# Mutating a minibinder against a fungal carrier domain

The target is a carrier domain of nonribosomal peptide synthetase 4 from Gibberella zeae.

Target sequence: TDTTFVGQLLRKIWASVLRIPDESKLSGRSFISLGGDSIMAMQVMSRCRDHSIQLTMRDIMSGKSISDLVTLIEKEG

Its site comprises Ser38, Ile39, Met42, Gln43, Met45, Ser46, Arg49, Met57 and Arg58 in helices, and Asp37, Gln54 and Thr56 in loops.

The starting binder has 79 residues: PSKLEKEAEKILKLAEKGNFEEAMKDFKKAIDKSSPKIKAEFKELADDPQMFIELGEGMTPEELVMVFSDLLPRFVAAQ

A model of the two together, with the target as the first chain:
Amino acid sequence: TDTTFVGQLLRKIWASVLRIPDESKLSGRSFISLGGDSIMAMQVMSRCRDHSIQLTMRDIMSGKSISDLVTLIEKEG
Amino acid sequence: PSKLEKEAEKILKLAEKGNFEEAMKDFKKAIDKSSPKIKAEFKELADDPQMFIELGEGMTPEELVMVFSDLLPRFVAAQ
């Protein structure tokens, strides 16, 4: 349901940082539940900044799924 | 408190003051002095601390504390 550019980008970034090549395994899961830590979260922040997307450490570590994060980012618009 | 716990407290205090660069450099030194198992666990930070320092320059002290509050207990427990 998050076929947006942002959602596709976040899936690719999370898959790369978490070393989970099957993006379907990310659906509905939080970054932490997939084994993410704050080092990995900083790498996510860096990759997002390269694409002009700003997520905070709190956003990434807060138990939100990719769908939740896309909603958060797009709520401004 | 152990030697590692004292080092972790020092790093956390630096983060609380917003001194992320110093906190990351101190953490890297602690990793470099650790066993190969620990070095492997924290390899990305130890190999390129500058990337993480640059990211931290845009973070609040609260966010910096969140980073180290996650990392330091894991570092201490992994010993």

Every structure and outcome here is computed, not measured. Each trial mutates the parent, the best binder so far.

## Trial 1: aspartate in place of Glu63

The binder's Glu63, in helix 4, has no assignable contacts, since the starting design lacks a reliable pose. Aspartate is predicted to improve binding and is carried forward. It touches the target's Met57 and hydrogen-bonds to its backbone; the shorter side chain may position the carboxylate better.

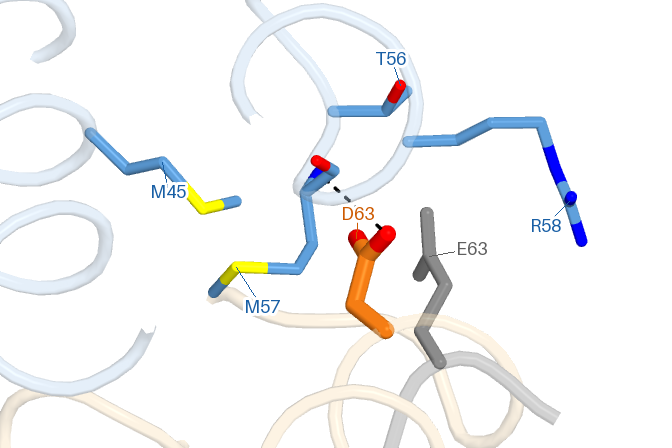
Aspartate in place of Glu63 near the target's Thr56, Met57 and Arg58, with old side chains gray, new ones orange and target residues blue. Only one of the repeated predictions is pictured each time, with dashes for its possible hydrogen bonds; the description keeps to bonds found in a majority of the models.

## Trial 2: isoleucine in place of Val67

Val67, in binder helix 4, lies against the target's Ser38 and Met42, with a backbone hydrogen bond to Ser38. The isoleucine variant is predicted to bind worse. Its placement becomes uncertain, perhaps because there is little room for another carbon.

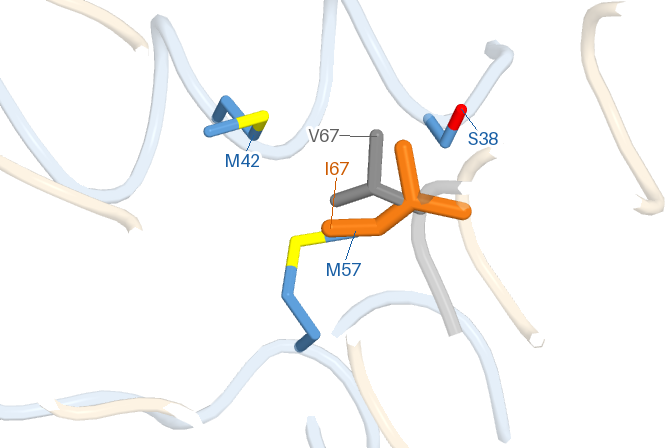
Isoleucine in place of Val67, with the target's Ser38, Met42 and Met57.

## Trial 3: isoleucine in place of Asp48

Asp48, in binder helix 3, makes no lasting target contact. Isoleucine is predicted to improve binding and joins the parent. It meets the target's Met42, Gln43 and Ser46, and a hydrocarbon probably suits that methionine better than a charge does.

The pose also shifts. The binder's Leu45 and Pro49 take over from Phe20 and Leu55 against Met42, while its Phe52 moves from the target's Ile39 to Met45.

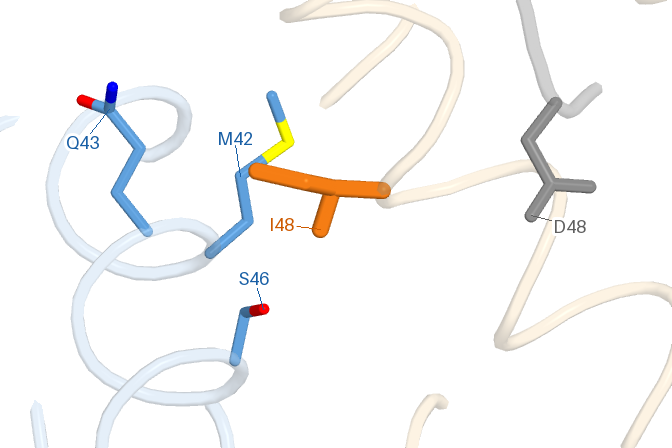
Isoleucine in place of Asp48 in superposed designs, with the target's Met42, Gln43 and Ser46.

## Trial 4: asparagine in place of Leu71

Leu71, in binder helix 4, rests on the target's Ile39. With asparagine, the design is predicted to bind far worse. No dependable pose remains, and a polar amide is presumably a poor partner for isoleucine.

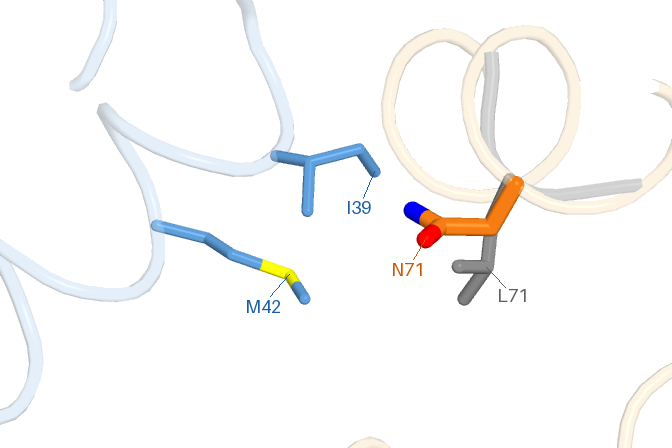
Asparagine in place of Leu71, overlaid on the parent's pose, with the target's Ile39 and Met42.

## Trial 5: tyrosine in place of Asp70

Asp70, in binder helix 4, hydrogen-bonds to the target's Ser38 and touches Ile39. Tyrosine is predicted to impair binding severely. The binder no longer docks convincingly; the ring is probably too large to reproduce this short polar contact.

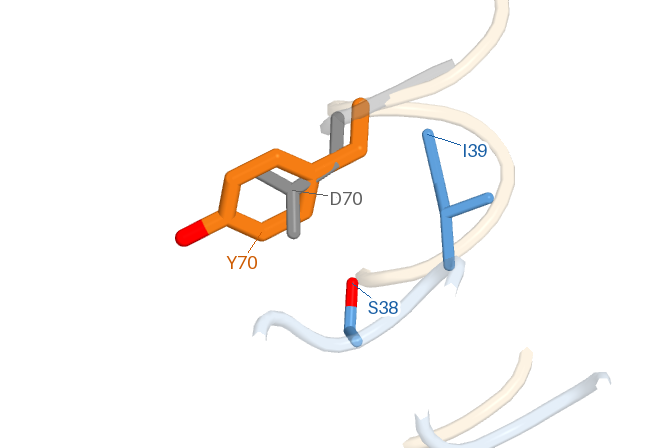
Tyrosine in place of Asp70, with the target's Ser38 and Ile39.

## Trial 6: glutamine in place of Glu7

The binder's Glu7 sits in helix 1 without a steady target partner. Predicted binding is essentially unchanged with glutamine, so the parent stays. Glutamine finds no partner either, suggesting this charge matters little.

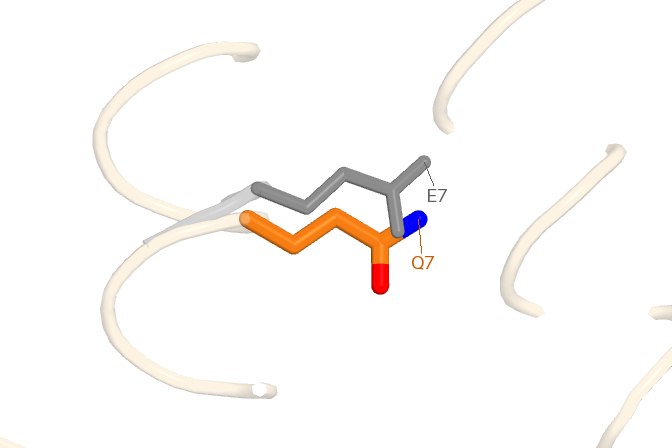
Glutamine in place of Glu7, with no target residue close enough to draw.

## Trial 7: leucine in place of Ile48, arginine in place of Leu71

The binder's Ile48 contacts the target's Met42, Gln43 and Ser46, while Leu71 contacts Ile39. The double mutant is predicted to bind much worse, and its pose is unresolved. A charge beside Ile39 is a plausible cause, echoing the asparagine result, but leucine's share cannot be separated.

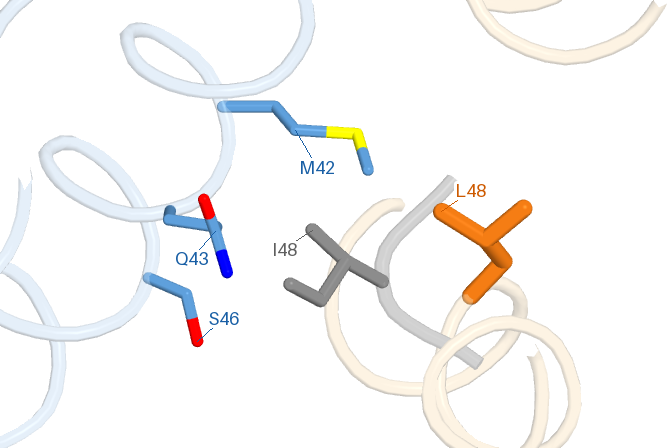
Leucine in place of Ile48, overlaid on the parent's pose, with the target's Met42, Gln43 and Ser46.

## Trial 8: phenylalanine in place of Met59, tyrosine in place of Arg74

Met59, in a binder loop, nestles against the target's Met42 and Met45. Arg74, in binder helix 4, forms a salt bridge with the target's Asp37 and touches Ile39. Together the mutations are predicted to impair binding greatly, leaving no trustworthy pose. Both exchange a flexible chain for a rigid ring, and either could be responsible.

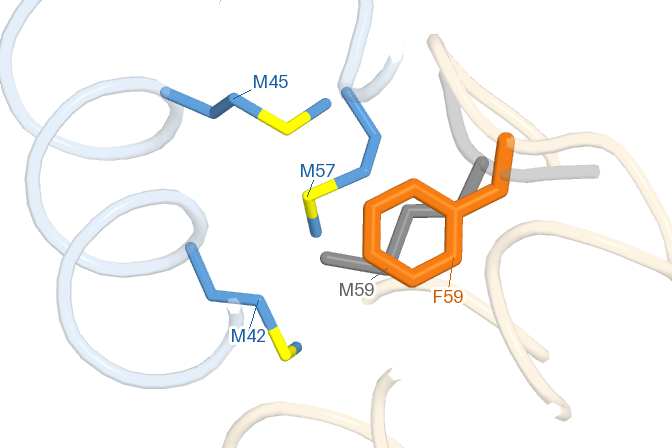
Phenylalanine in place of Met59, with the target's Met42, Met45 and Met57.

## Trial 9: lysine in place of Arg74

Here the binder's Arg74, partner to the target's Asp37 and Ile39, changes alone. The lysine variant is predicted to bind about as well, and the parent keeps arginine. Lysine only grazes Ile39 and makes no salt bridge, so that bridge appears dispensable, at least while the positive charge remains.

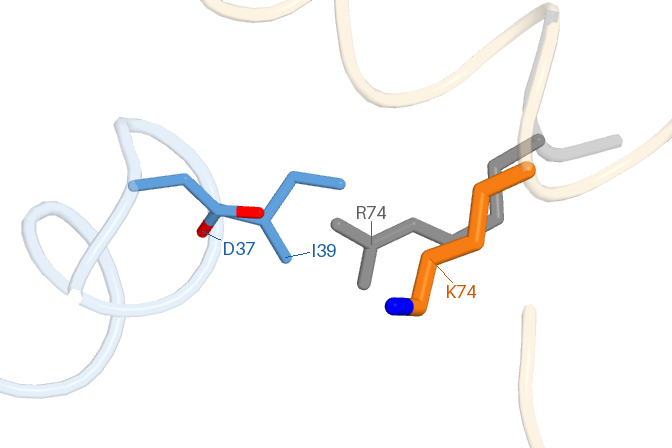
Lysine in place of Arg74, with the target's Asp37 and Ile39.

## Trial 10: tyrosine in place of Met66, methionine in place of Asp70

In binder helix 4, Met66 touches the target's Ser38, and Asp70 hydrogen-bonds to it beside Ile39. This pair is predicted to impair binding. Tyr66 keeps its contact, but Met70 merely brushes Ser38 and Ile39. The lost hydrogen bond may contribute, though neither mutation is tested alone.

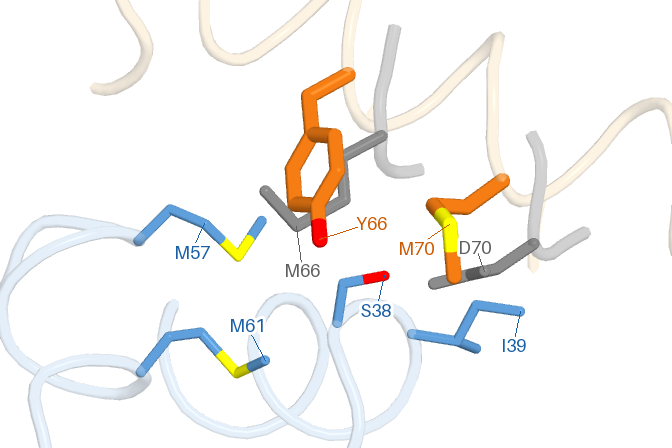
Tyrosine in place of Met66 and methionine in place of Asp70, with the target's Ser38, Ile39, Met57 and Met61.

## Trial 11: arginine in place of Lys39

Lys39, in binder helix 3, has no persistent contact with the target. Arginine makes no real difference to predicted binding and is not kept. It preserves the charge and likewise stays out of the interface.

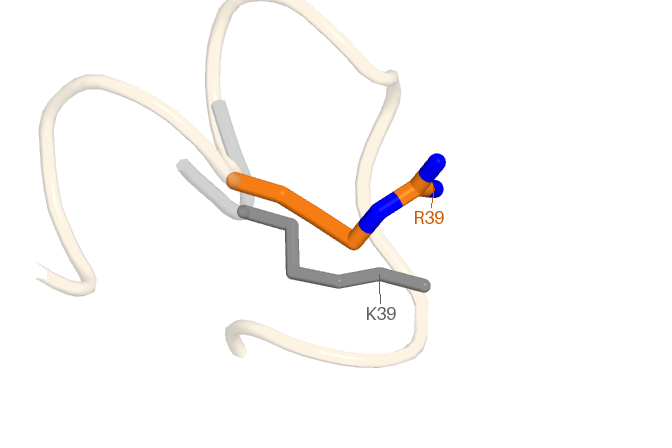
Arginine in place of Lys39, with no target residue within drawing range.

## Trial 12: proline in place of Asp70

The binder's Asp70 supplies a hydrogen bond to the target's Ser38 and a contact with Ile39. The proline variant is predicted to bind far worse. It has no well-defined pose; proline lacks a polar side chain and may also distort helix 4.

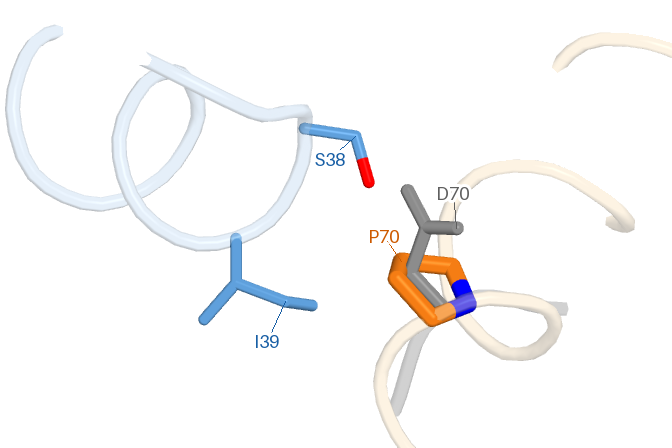
Proline in place of Asp70, overlaid on the parent's pose, with the target's Ser38 and Ile39.

## Trial 13: arginine in place of both Met51 and Phe52

In binder helix 3, Met51 skims the target's Arg49, while Phe52 leans on Met45 and Arg49. Two arginines are predicted to impair binding sharply. Neither holds a target contact. Lost aromatic packing and repulsion from Arg49 are both plausible reasons.

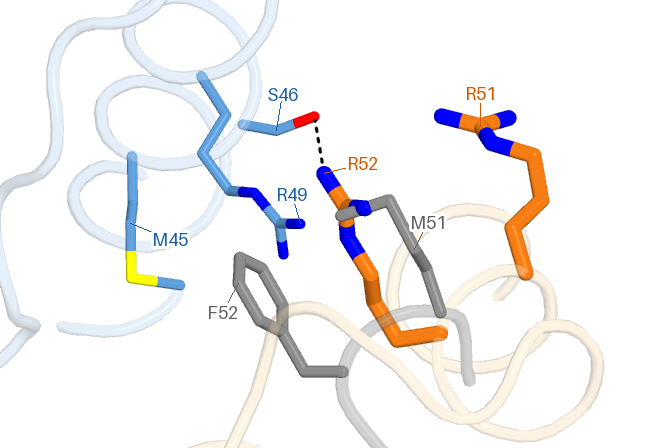
Arginine in place of Met51 and Phe52, with the target's Met45, Ser46 and Arg49.

## Trial 14: phenylalanine in place of Val67

In the current parent, Val67 sits against the target's Met42. With phenylalanine, the binder is predicted to bind much worse and cannot be placed reliably. Alongside the milder isoleucine penalty, this suggests a tight space.

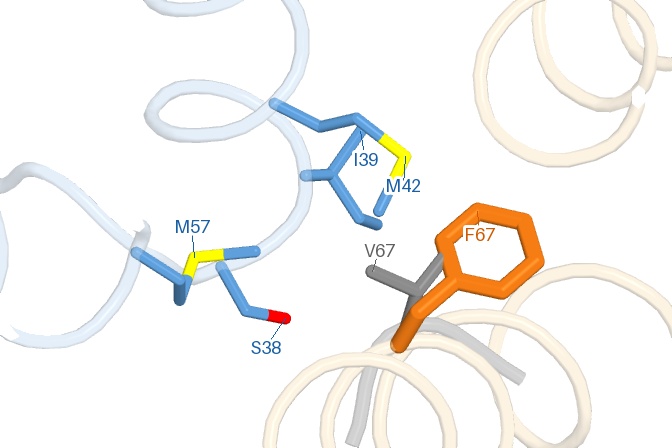
Phenylalanine in place of Val67, with the target's Ser38, Ile39, Met42 and Met57.

## Trial 15: tyrosine in place of Arg74

The binder's Arg74 pairs with the target's Asp37 and touches Ile39. Tyrosine alone is predicted to impair binding. It loses the salt bridge and scarcely reaches Ile39. Elsewhere, binder Gly58 gains a backbone hydrogen bond with target Met57, while binder Leu45 and Ile48 lose target Met42 and Gln43, respectively.

Since lysine is tolerated, positive charge or flexibility probably matters here. The larger loss in trial 8 suggests that Phe59 adds its own penalty.

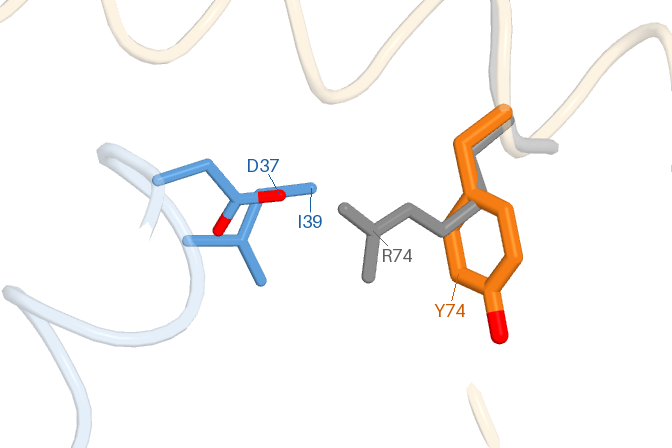
Tyrosine in place of Arg74, with the target's Asp37 and Ile39.

## Trial 16: threonine in place of Val67, serine in place of Asp70

The binder's Val67 contacts the target's Met42, and Asp70 engages Ser38 and Ile39. The combination is predicted to bind worse. Ser70 preserves both contacts, hydrogen bond included, and binder Leu71 gains Met42, but Thr67 only grazes Met42 and Met57. Looser hydrophobic packing is a possible cause, although serine may contribute.

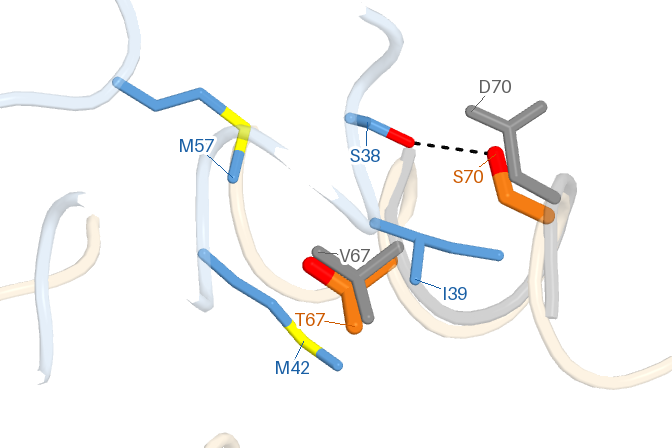
Threonine in place of Val67 and serine in place of Asp70, with the target's Ser38, Ile39, Met42 and Met57.

## Trial 17: lysine in place of Glu21, leucine in place of Pro49

Glu21, in binder helix 2, has no steady target contact; Pro49, in helix 3, touches the target's Met42. The pair is predicted to improve binding greatly, and both are kept.

Lys21 stays out of contact, while Leu49 retains Met42. Binder Phe52 gains the target's Met42 and Ser46, and binder Gly58 forms a backbone hydrogen bond with target Met57. Binder Leu45 and Ile48 give up target Met42 and Gln43, respectively. Leucine may regularize helix 3 and seat Phe52 better, but neither mutation is isolated.

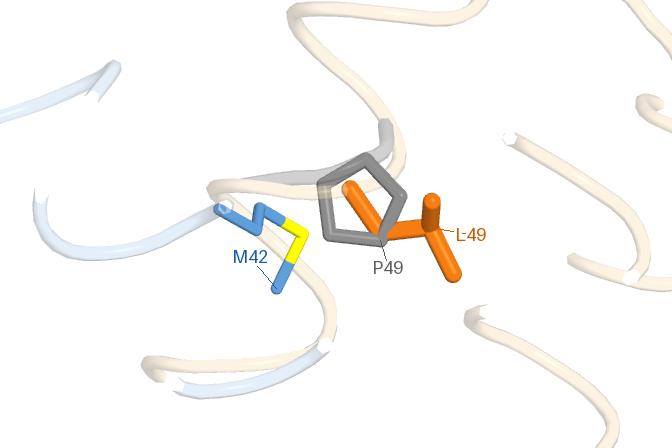
Leucine in place of Pro49, with the target's Met42.

## The final design

The best design carries Lys21, Ile48, Leu49 and Asp63. It has a confidently modelled interface and is predicted to bind far better than the start.

Final sequence: PSKLEKEAEKILKLAEKGNFKEAMKDFKKAIDKSSPKIKAEFKELADILQMFIELGEGMTPEDLVMVFSDLLPRFVAAQ

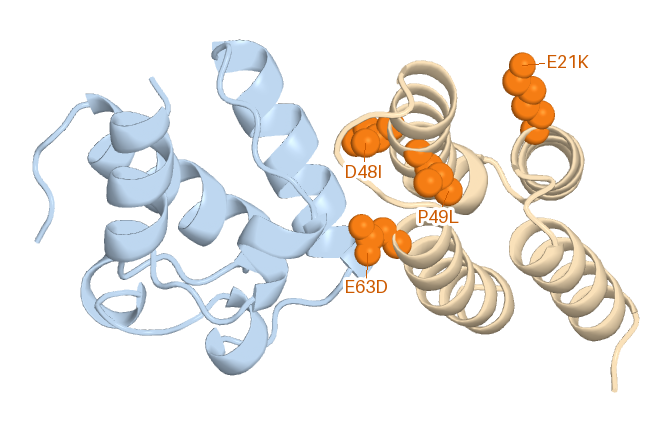
The final complex, target pale blue and binder pale orange, with side chains that differ from the start as orange spheres.

## What this target wants

The predictions favor hydrophobic cover for the target's Met42 and Met45, supplied by the binder's Ile48, Leu49, Phe52 and flexible Met59, with a compact valine at position 67. The target's Ile39 suits nonpolar neighbors such as binder Leu45 and Leu71.

Around this core, the models favor a short acid at binder position 63 and the Gly58 backbone, both beside the target's Met57. Binder position 70 fares best as aspartate, hydrogen-bonded to the target's Ser38 despite the like charge of nearby Asp37. Position 74 accepts arginine or lysine.

The predictions argue against extra bulk at binder position 67, tyrosine or proline at 70, polar side chains at 71, tyrosine at 74, and paired arginines facing the target's Arg49. Conservative changes at binder positions 7 and 39, outside the interface, make little predicted difference.